A binder at this site has two chemical needs to meet at once: the backbone groups of exposed β-strands need hydrogen-bond partners, and the side chains around them form a patchwork of greasy and charged surface. The target is a WD40-repeat-containing domain protein from Boletales, and the sequence may be one domain of it.

Target sequence: MSKALFAAGESAKGKAYSCGFDSTVRTWDVESGVCINTINVPERPMLDLAETPDANVLLAASTDPTMSIFDLCVSSLSSSTGIMMHPATPSSIATSESGKHQVVTGSYDDVICLWDLRSTKGAVTSFRVWDGMKVLAVDWAGNVVGIGGEGGMEVWRIAGGS

The starting design, an 84-residue minibinder: GIEITRLPLVVYEDADGRLGIAAADRPDLPPVTVRSALVRSVADGVPLAVLETVDGRLLVLRVAVLPDGELEAETLPPEAARRQ

Here is the predicted structure of the unmutated complex.
Amino acid sequence: MSKALFAAGESAKGKAYSCGFDSTVRTWDVESGVCINTINVPERPMLDLAETPDANVLLAASTDPTMSIFDLCVSSLSSSTGIMMHPATPSSIATSESGKHQVVTGSYDDVICLWDLRSTKGAVTSFRVWDGMKVLAVDWAGNVVGIGGEGGMEVWRIAGGS
Amino acid sequence: GIEITRLPLVVYEDADGRLGIAAADRPDLPPVTVRSALVRSVADGVPLAVLETVDGRLLVLRVAVLPDGELEAETLPPEAARRQ
Repeated sequence: MSKALFAAGESAKGKAYSCGFDSTVRTWDVESGVCINTINVPERPMLDLAETPDANVLLAASTDPTMSIFDLCVSSLSSSTGIMMHPATPSSIATSESGKHQVVTGSYDDVICLWDLRSTKGAVTSFRVWDGMKVLAVDWAGNVVGIGGEGGMEVWRIAGGS
Repeated sequence: GIEITRLPLVVYEDADGRLGIAAADRPDLPPVTVRSALVRSVADGVPLAVLETVDGRLLVLRVAVLPDGELEAETLPPEAARRQ
């Protein structure tokens, strides 16, 4: 298991999601510890998992390198609803509280991507941060993104339209 | 469109063994790998970043937006992170 998070949606209260190197996304009942659903995404070992703030979408970062998109608004998760091609192994995902469609990703190369989930054919923009060194973590709060890794840190301020 | 203002930093260990930050154009500073970088807005609206190094040390930064839209960061005592 690479990552787990508690589900934020009201209809999913008391549940958690997980991803792993077995290429699965699982749903757990937290009180009983029982796995109540498993989605297989063959040949996509996963490093990170993130839920959008509105709890409508789950994103999984995988080594092939892609991000899988899951629609949490359906009554039964059975497969991903989309895939975003990532330029290098995505290592960390952060979602925007204010912009509910905006996502930032870091990678095991030095690439940071900004995405808009309304158009998943390519990143809105991307930057290199550390001459090929790994990004290990991204986080997004308000209009500020924190980025950490092998080359140090960057702080971004994101402003303007979305 | 979207406007991104970037503040690249190096996290380094000083002669006393304490963590500091500097602008990333300092190749004379021995960098420390940052494995975690959490950002938070505090009650007065000034963002904080809480960094964890790979060896488990913490550094708290105050991040200010200057009038021209540029960014500035300064270190704070670790107690600042506990108020979150």

Every structure and every effect on binding described here is predicted by computation, and none is measured.

At the start, the binder's first strand pairs with the target, with backbone hydrogen bonds from binder Glu3, Thr5, Leu7 and Leu9 to target Ala159, Arg157, Val155 and Met153. Binder Ile4 and Arg6 lie against target Phe127 and Trp156, while the binder's third strand runs past target Asp139 and Ile147. Each variant is built on the best design so far, called the baseline, and compared with it.

The first variant combines S36E, V65D and E72R, and its predicted affinity is far lower. It has no reliable placement on the target. In the baseline, binder Val65 rests against target Arg157, binder Ser36 grazes target Ala137, and binder Glu72 makes no lasting contact. An aspartate near an arginine might seem favorable, but proximity does not guarantee a salt bridge, and the damaging replacement cannot be identified.

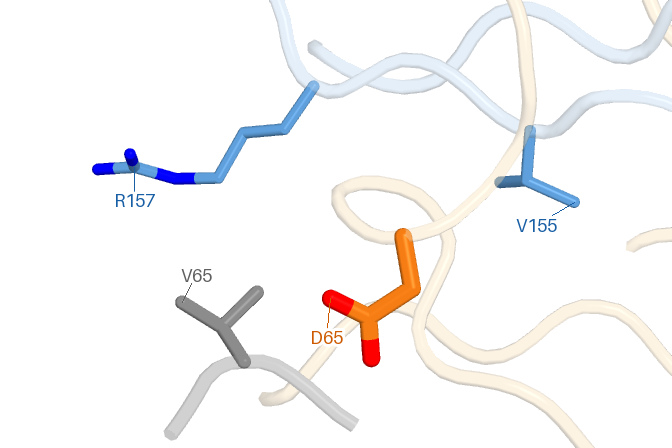
V65D is overlaid on the earlier pose near target Val155 and Arg157, with the old side chain gray, the new one orange and target residues blue. Each close-up shows one of several predicted models, with close polar atoms joined by dashes; some don't hold up in repeat predictions, and the text doesn't count them.

With S36E, D44P and L71I, the design ranks about the same. Binder Leu71 touches target Val155, Trp156 and Arg157, whereas isoleucine, which branches closer to the backbone, reaches only Val155. The new glutamate and proline merely brush the target. Since S36E is tolerated here, it is unlikely to explain the preceding loss alone.

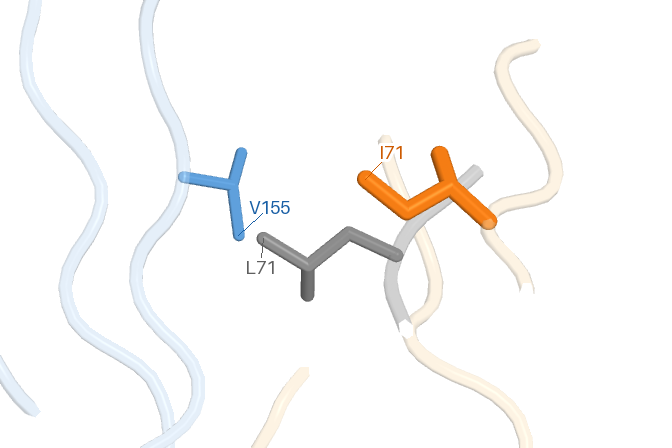
L71I is shown beside target Val155, with the old binder laid onto the new pose.

Together, I4V, L7Y and V32H are predicted to weaken binding greatly. Binder Val4 still meets target Phe127 and Trp156 and adds Ile158, Tyr7 keeps the strand pairing, and His32 makes only glancing contact. Binder Ile2 leaves target Leu114, but the contacts do not account for so large a drop.

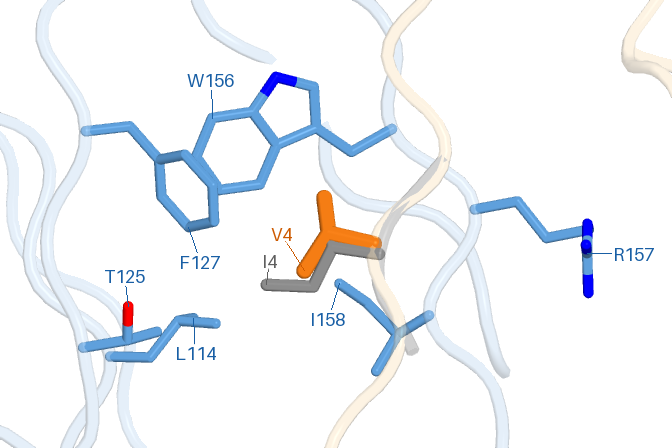
I4V is shown among target Leu114, Phe127, Trp156 and Ile158.

The variant carrying R35W, L38N and V65Y ranks far worse. No dependable complex emerges, so only the old contacts can be read: binder Arg35 skims target Leu136 and Ala137, Leu38 leans on target Asp139, and Val65 on target Arg157. Two bulky rings and a polar substitute for leucine, all within strands, could disturb either the interface or the binder's fold.

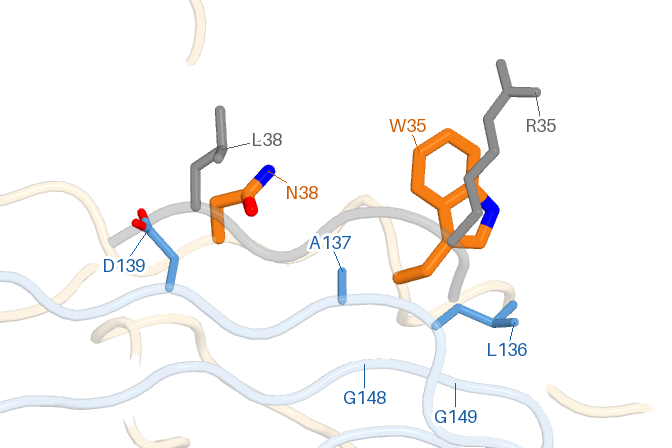
R35W and L38N are overlaid on the earlier pose near target Leu136, Ala137 and Asp139.

Next come I2P, S36E and P47L, and predicted affinity is higher. Binder Pro2 keeps target Leu114 and adds Gly161, while binder Glu36 settles against target Leu136. In the fourth strand, Leu47 covers target Ala141, Val144 and Gly146, where proline reached only Val144. Leucine plausibly suits both the strand and this patch of small nonpolar residues, though its effect is not isolated.

The whole binder also shifts. Its Val39 now lies on a surface that includes target Ile147 and Met153, and its Ser41 and Gly45 make backbone hydrogen bonds to target Asp139 and Ala141. All three replacements enter the baseline.

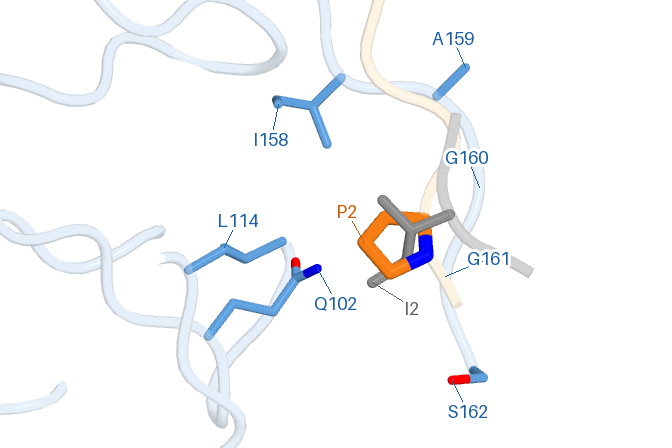
I2P is shown with target Leu114, Ile158 and Gly161.

Adding S41R, G45K and V65D leaves predicted affinity essentially unchanged. Binder Asp65 stays on target Val144 and gains a salt bridge to Arg157 and a hydrogen bond to the Asn143 backbone. Binder Arg41 reaches target Glu97, but Lys45 lacks glycine's bond to target Ala141. Gains and losses may cancel, and exposed salt bridges often yield little because water already satisfies both charges.

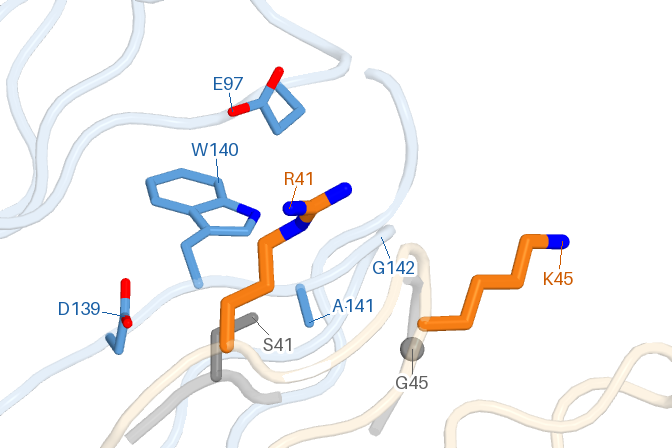
S41R and G45K are shown near target Glu97, Asp139 and Ala141.

G45D, G69D and A81P give a variant that ranks about level with the baseline. Binder Asp45 retains the bond to target Ala141 and adds contacts with Asn143 and Val144. Binder Asp69 trades a backbone hydrogen bond to target Arg157 for a salt bridge, and Pro81 has no steady partner. Extra polar contacts again bring no net predicted benefit.

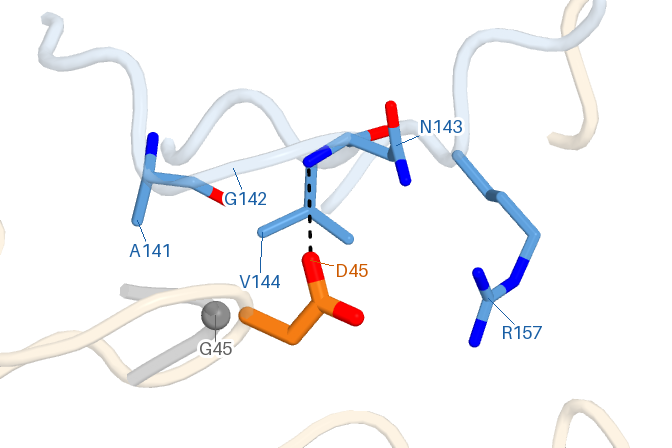
G45D is shown beside target Ala141, Asn143 and Val144.

Predicted affinity is far lower with V34R, V39F and S41Y. Binder Val39 fits against target Ala137, Val138, Gly146, Ile147 and Met153, and phenylalanine gives up the first two while reaching Val155. Binder Tyr41 keeps its backbone bond to target Asp139 but no longer packs against it, and Arg34 stays on target Gly152. All three side chains grow, so crowding is a reasonable inference.

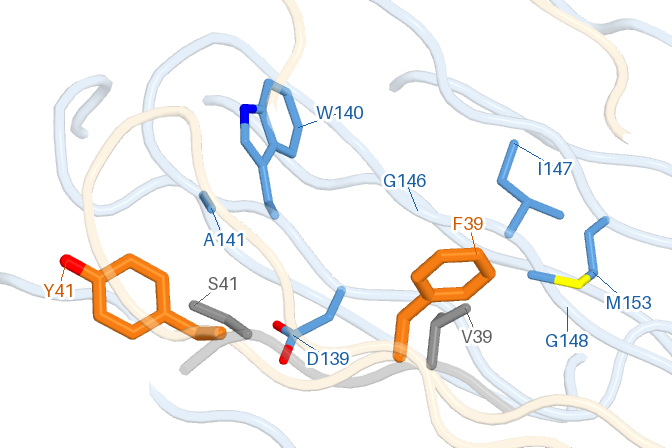
V39F and S41Y are shown with target Asp139, Ala141, Ile147 and Met153.

The set L7I, L9S and A43L is predicted to leave binding much as it is. Binder positions 7 and 9 keep their backbone bonds to target Val155 and Met153. Serine swaps leucine's packing on that methionine for another hydrogen bond to its backbone, and binder Leu43 hardly meets the target. Strand pairing uses the main chain, which may explain this tolerance.

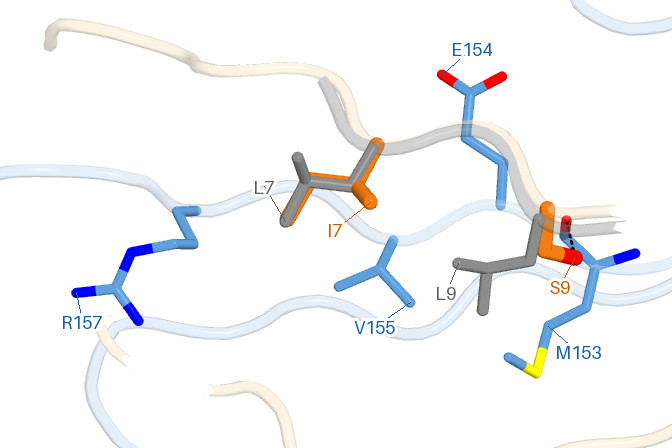
L7I and L9S are shown along target Met153, Val155 and Arg157.

E36N, D44L and G45E are predicted to weaken binding. Binder Asn36 only grazes target Leu136, and binder Leu38 also loses its hold on that leucine. Binder Glu45 gains contacts with target Gly142 and Asn143, while Leu44 stays peripheral. Uncovering the target's Leu136 from both binder positions may cost more than the loop gains.

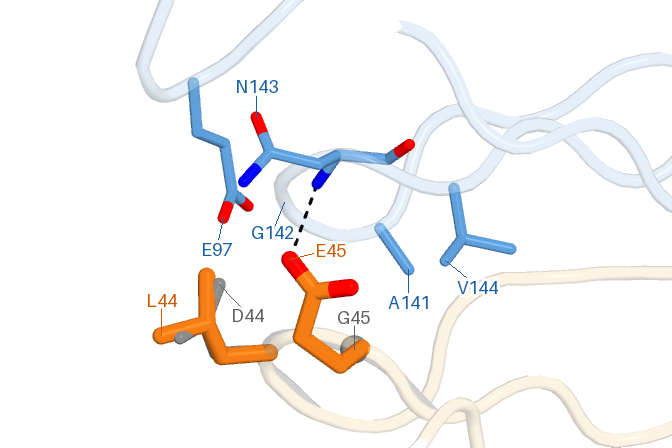
G45E and D44L are shown near target Ala141, Gly142 and Asn143.

With P8H, E36T and L71D, the design ranks worse. Binder His8 lies on target Glu154 as proline does, but Thr36 has only a light touch on target Leu136. Binder Asp71 loses leucine's contacts with target Val155 and Arg157. Aspartate is charged and a poor strand former, so it may also unsettle the binder's sixth strand.

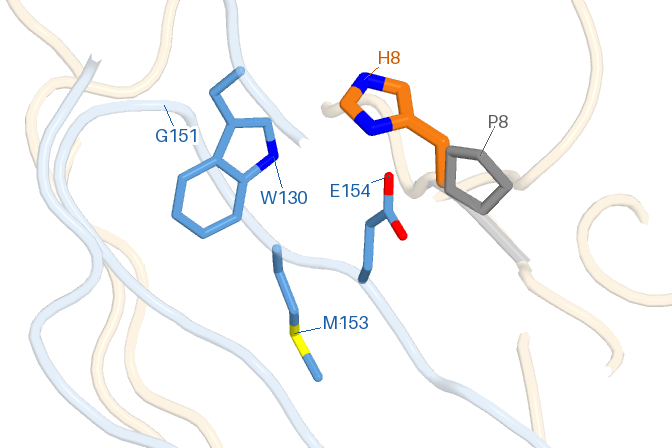
P8H is shown with target Trp130, Met153 and Glu154.

After G1A, E3R and S41H, predicted affinity is about the same. Binder Arg3 keeps the backbone bond to target Ala159 despite the reversed charge, His41 reproduces serine's contacts with target Asp139 and Ala141, and Ala1 remains at the fringe. These positions seem to ask little of the side chains tried here.

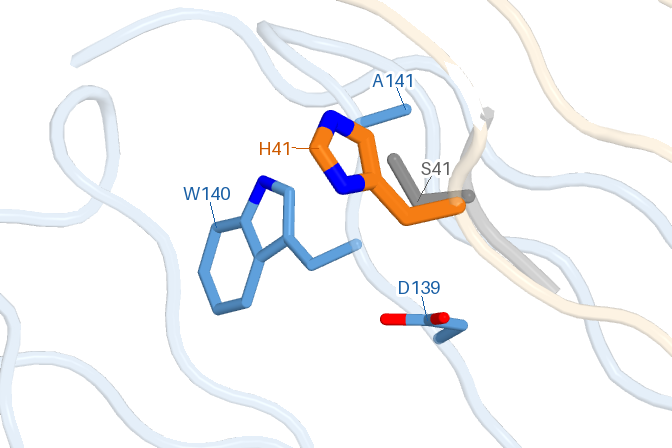
S41H is shown beside target Asp139, Trp140 and Ala141.

A variant with E3D, L9R and G69I ranks far worse and cannot be placed with confidence. In the baseline, all three binder positions make backbone hydrogen bonds, to target Ala159, Met153 and Arg157 respectively. Arginine would bring a long, charged chain to the methionine, and isoleucine may not fit a backbone shape that glycine allows. Either could be responsible.

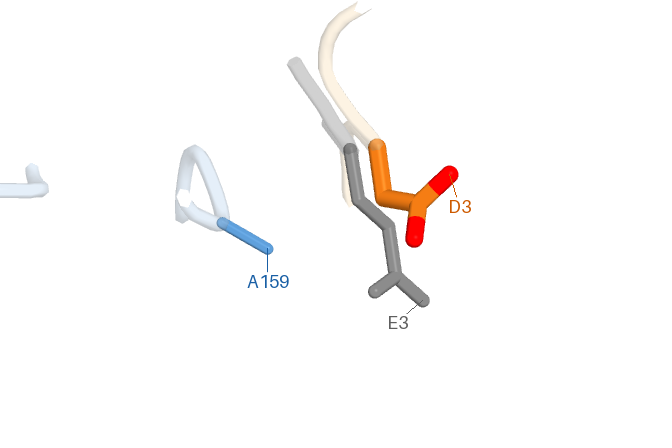
E3D is shown next to target Ala159.

Introducing E3L, E36I and L71P lowers predicted affinity. Binder Leu3 adds contact with target Leu114, and Ile36 still covers target Leu136. Binder Pro71 keeps target Val155 but loses Arg157. Proline has no backbone NH to donate within a sheet, which makes it a plausible suspect, although the contact changes are modest.

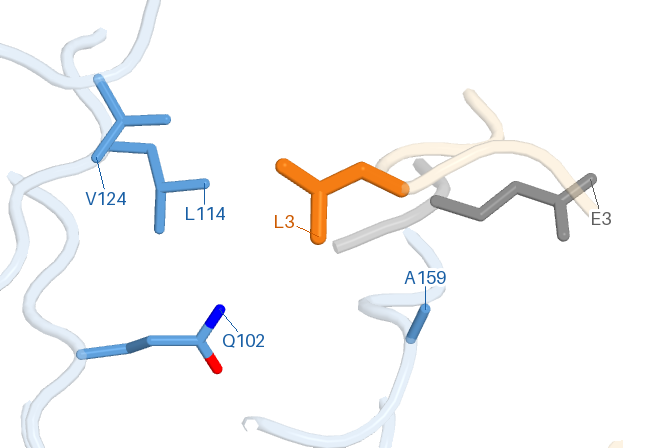
E3L is shown among target Leu114, Val124 and Ala159.

P2I, T5E and E36S make no appreciable difference to the ranking. Binder Glu5 gains a salt bridge with target Arg157, while Ile2 loses target Gly161 and Ser36 loosens from target Leu136. Two of the three adopted replacements are undone here without evident cost. That points toward Leu47 as the important one, unless the new salt bridge masks a loss.

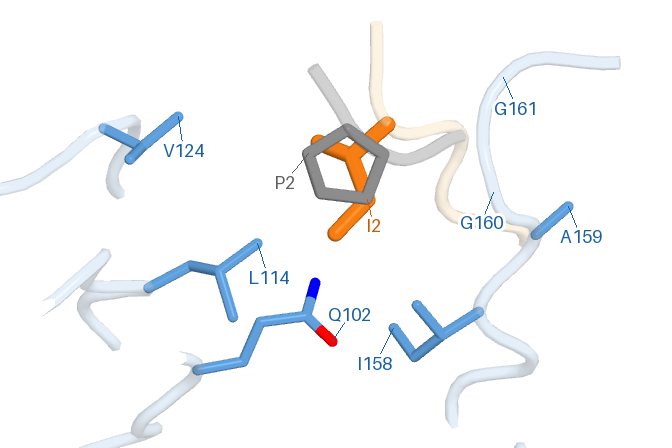
P2I is shown with target Leu114, Val124 and Gly161.

The combination G45K, V63I and L71I is predicted to strengthen binding. Binder Lys45 holds the backbone bond to target Ala141 and adds packing on Val144. Binder Ile63, one carbon larger than valine, now rests on target Met153, which valine scarcely reached. Binder Ile71 has no steady target contact, so direct contact there appears dispensable. G45K and L71I each appeared earlier in neutral variants, which hints at Ile63 without isolating it. All three are carried into the baseline.

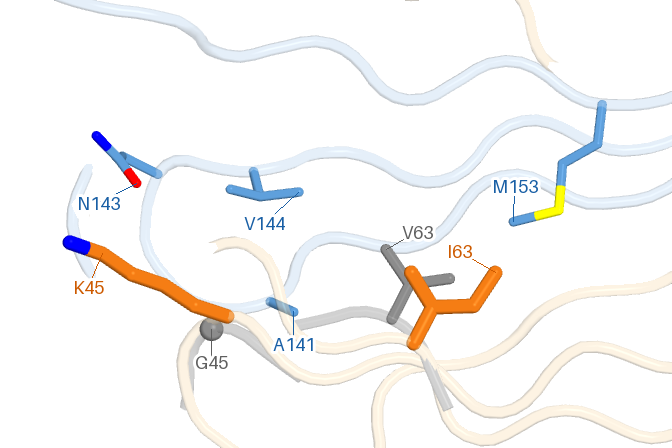
G45K and V63I are shown with target Ala141, Val144 and Met153.

On this baseline, R6M, R40T and S41N give lower predicted affinity. Binder Arg6 lies against target Phe127 and Trp156 and forms a salt bridge with Glu154, whereas methionine keeps only Trp156. Binder Asn41 loses contacts with target Trp140 and Ala141, Thr40 stays marginal, and Leu9 loses its backbone bond to target Met153. Arginine can serve aromatic rings and an acid at once, so its removal probably contributes.

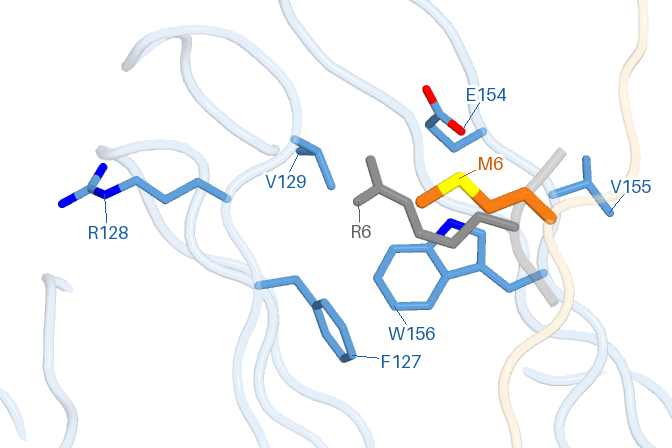
R6M is shown near target Phe127, Glu154 and Trp156.

With L38D, V46E and V65D, the variant ranks far worse, and no trustworthy pose is found. In the baseline, binder Leu38 covers target Leu136, Val65 covers target Val144, and Val46 skims target Ala141. Three nonpolar strand residues become acids. Because V65D was tolerated once, the other two replacements or the accumulated charge are likelier causes.

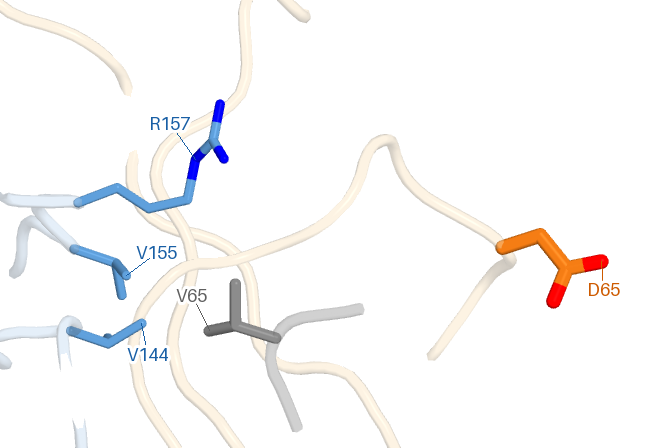
V65D is overlaid on the earlier pose near target Val144, Val155 and Arg157.

The best design overall carries I2P, S36E, G45K, P47L, V63I and L71I. It ranks better than the start, and its interface is predicted with confidence.

Final sequence: GPEITRLPLVVYEDADGRLGIAAADRPDLPPVTVREALVRSVADKVLLAVLETVDGRLLVLRIAVLPDGEIEAETLPPEAARRQ

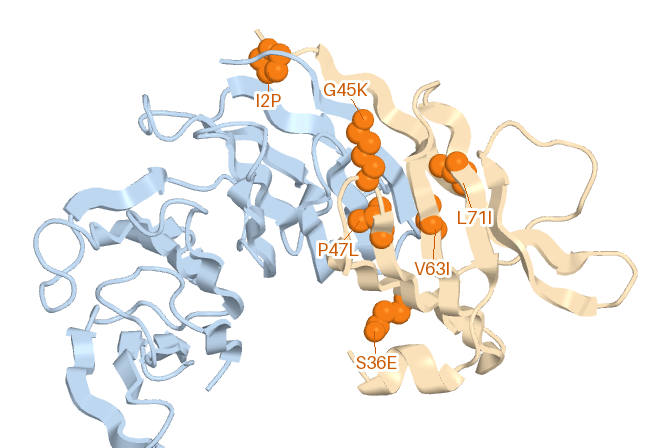
The final complex has the target in pale blue and the binder in pale orange, with side chains that differ from the start as orange spheres.

For this target, the predictions favor a binder strand whose positions 3, 5, 7 and 9 pair with the target backbone from Ala159 to Met153. Beside it, they favor Ile4 and Arg6 against target Phe127 and Trp156, with the arginine also reaching target Glu154. The rest of the interface relies largely on medium-sized aliphatic side chains: Leu38 on target Leu136, Val39 on target Ile147 and Met153, Leu47 on target Ala141 and Gly146, and Ile63 on target Met153. Binder positions 41 and 45 add backbone bonds to target Asp139 and Ala141 and accept several side chains, while additional salt bridges to target Arg157 show no clear benefit.

Because the replacements come in groups, the warnings are tentative. The predictions disfavor variants with a polar residue at binder position 38, an aromatic ring at 39, arginine at 9, methionine at 6, or aspartate or proline at 71. They favor keeping the strands intact and extending nonpolar contact in small steps.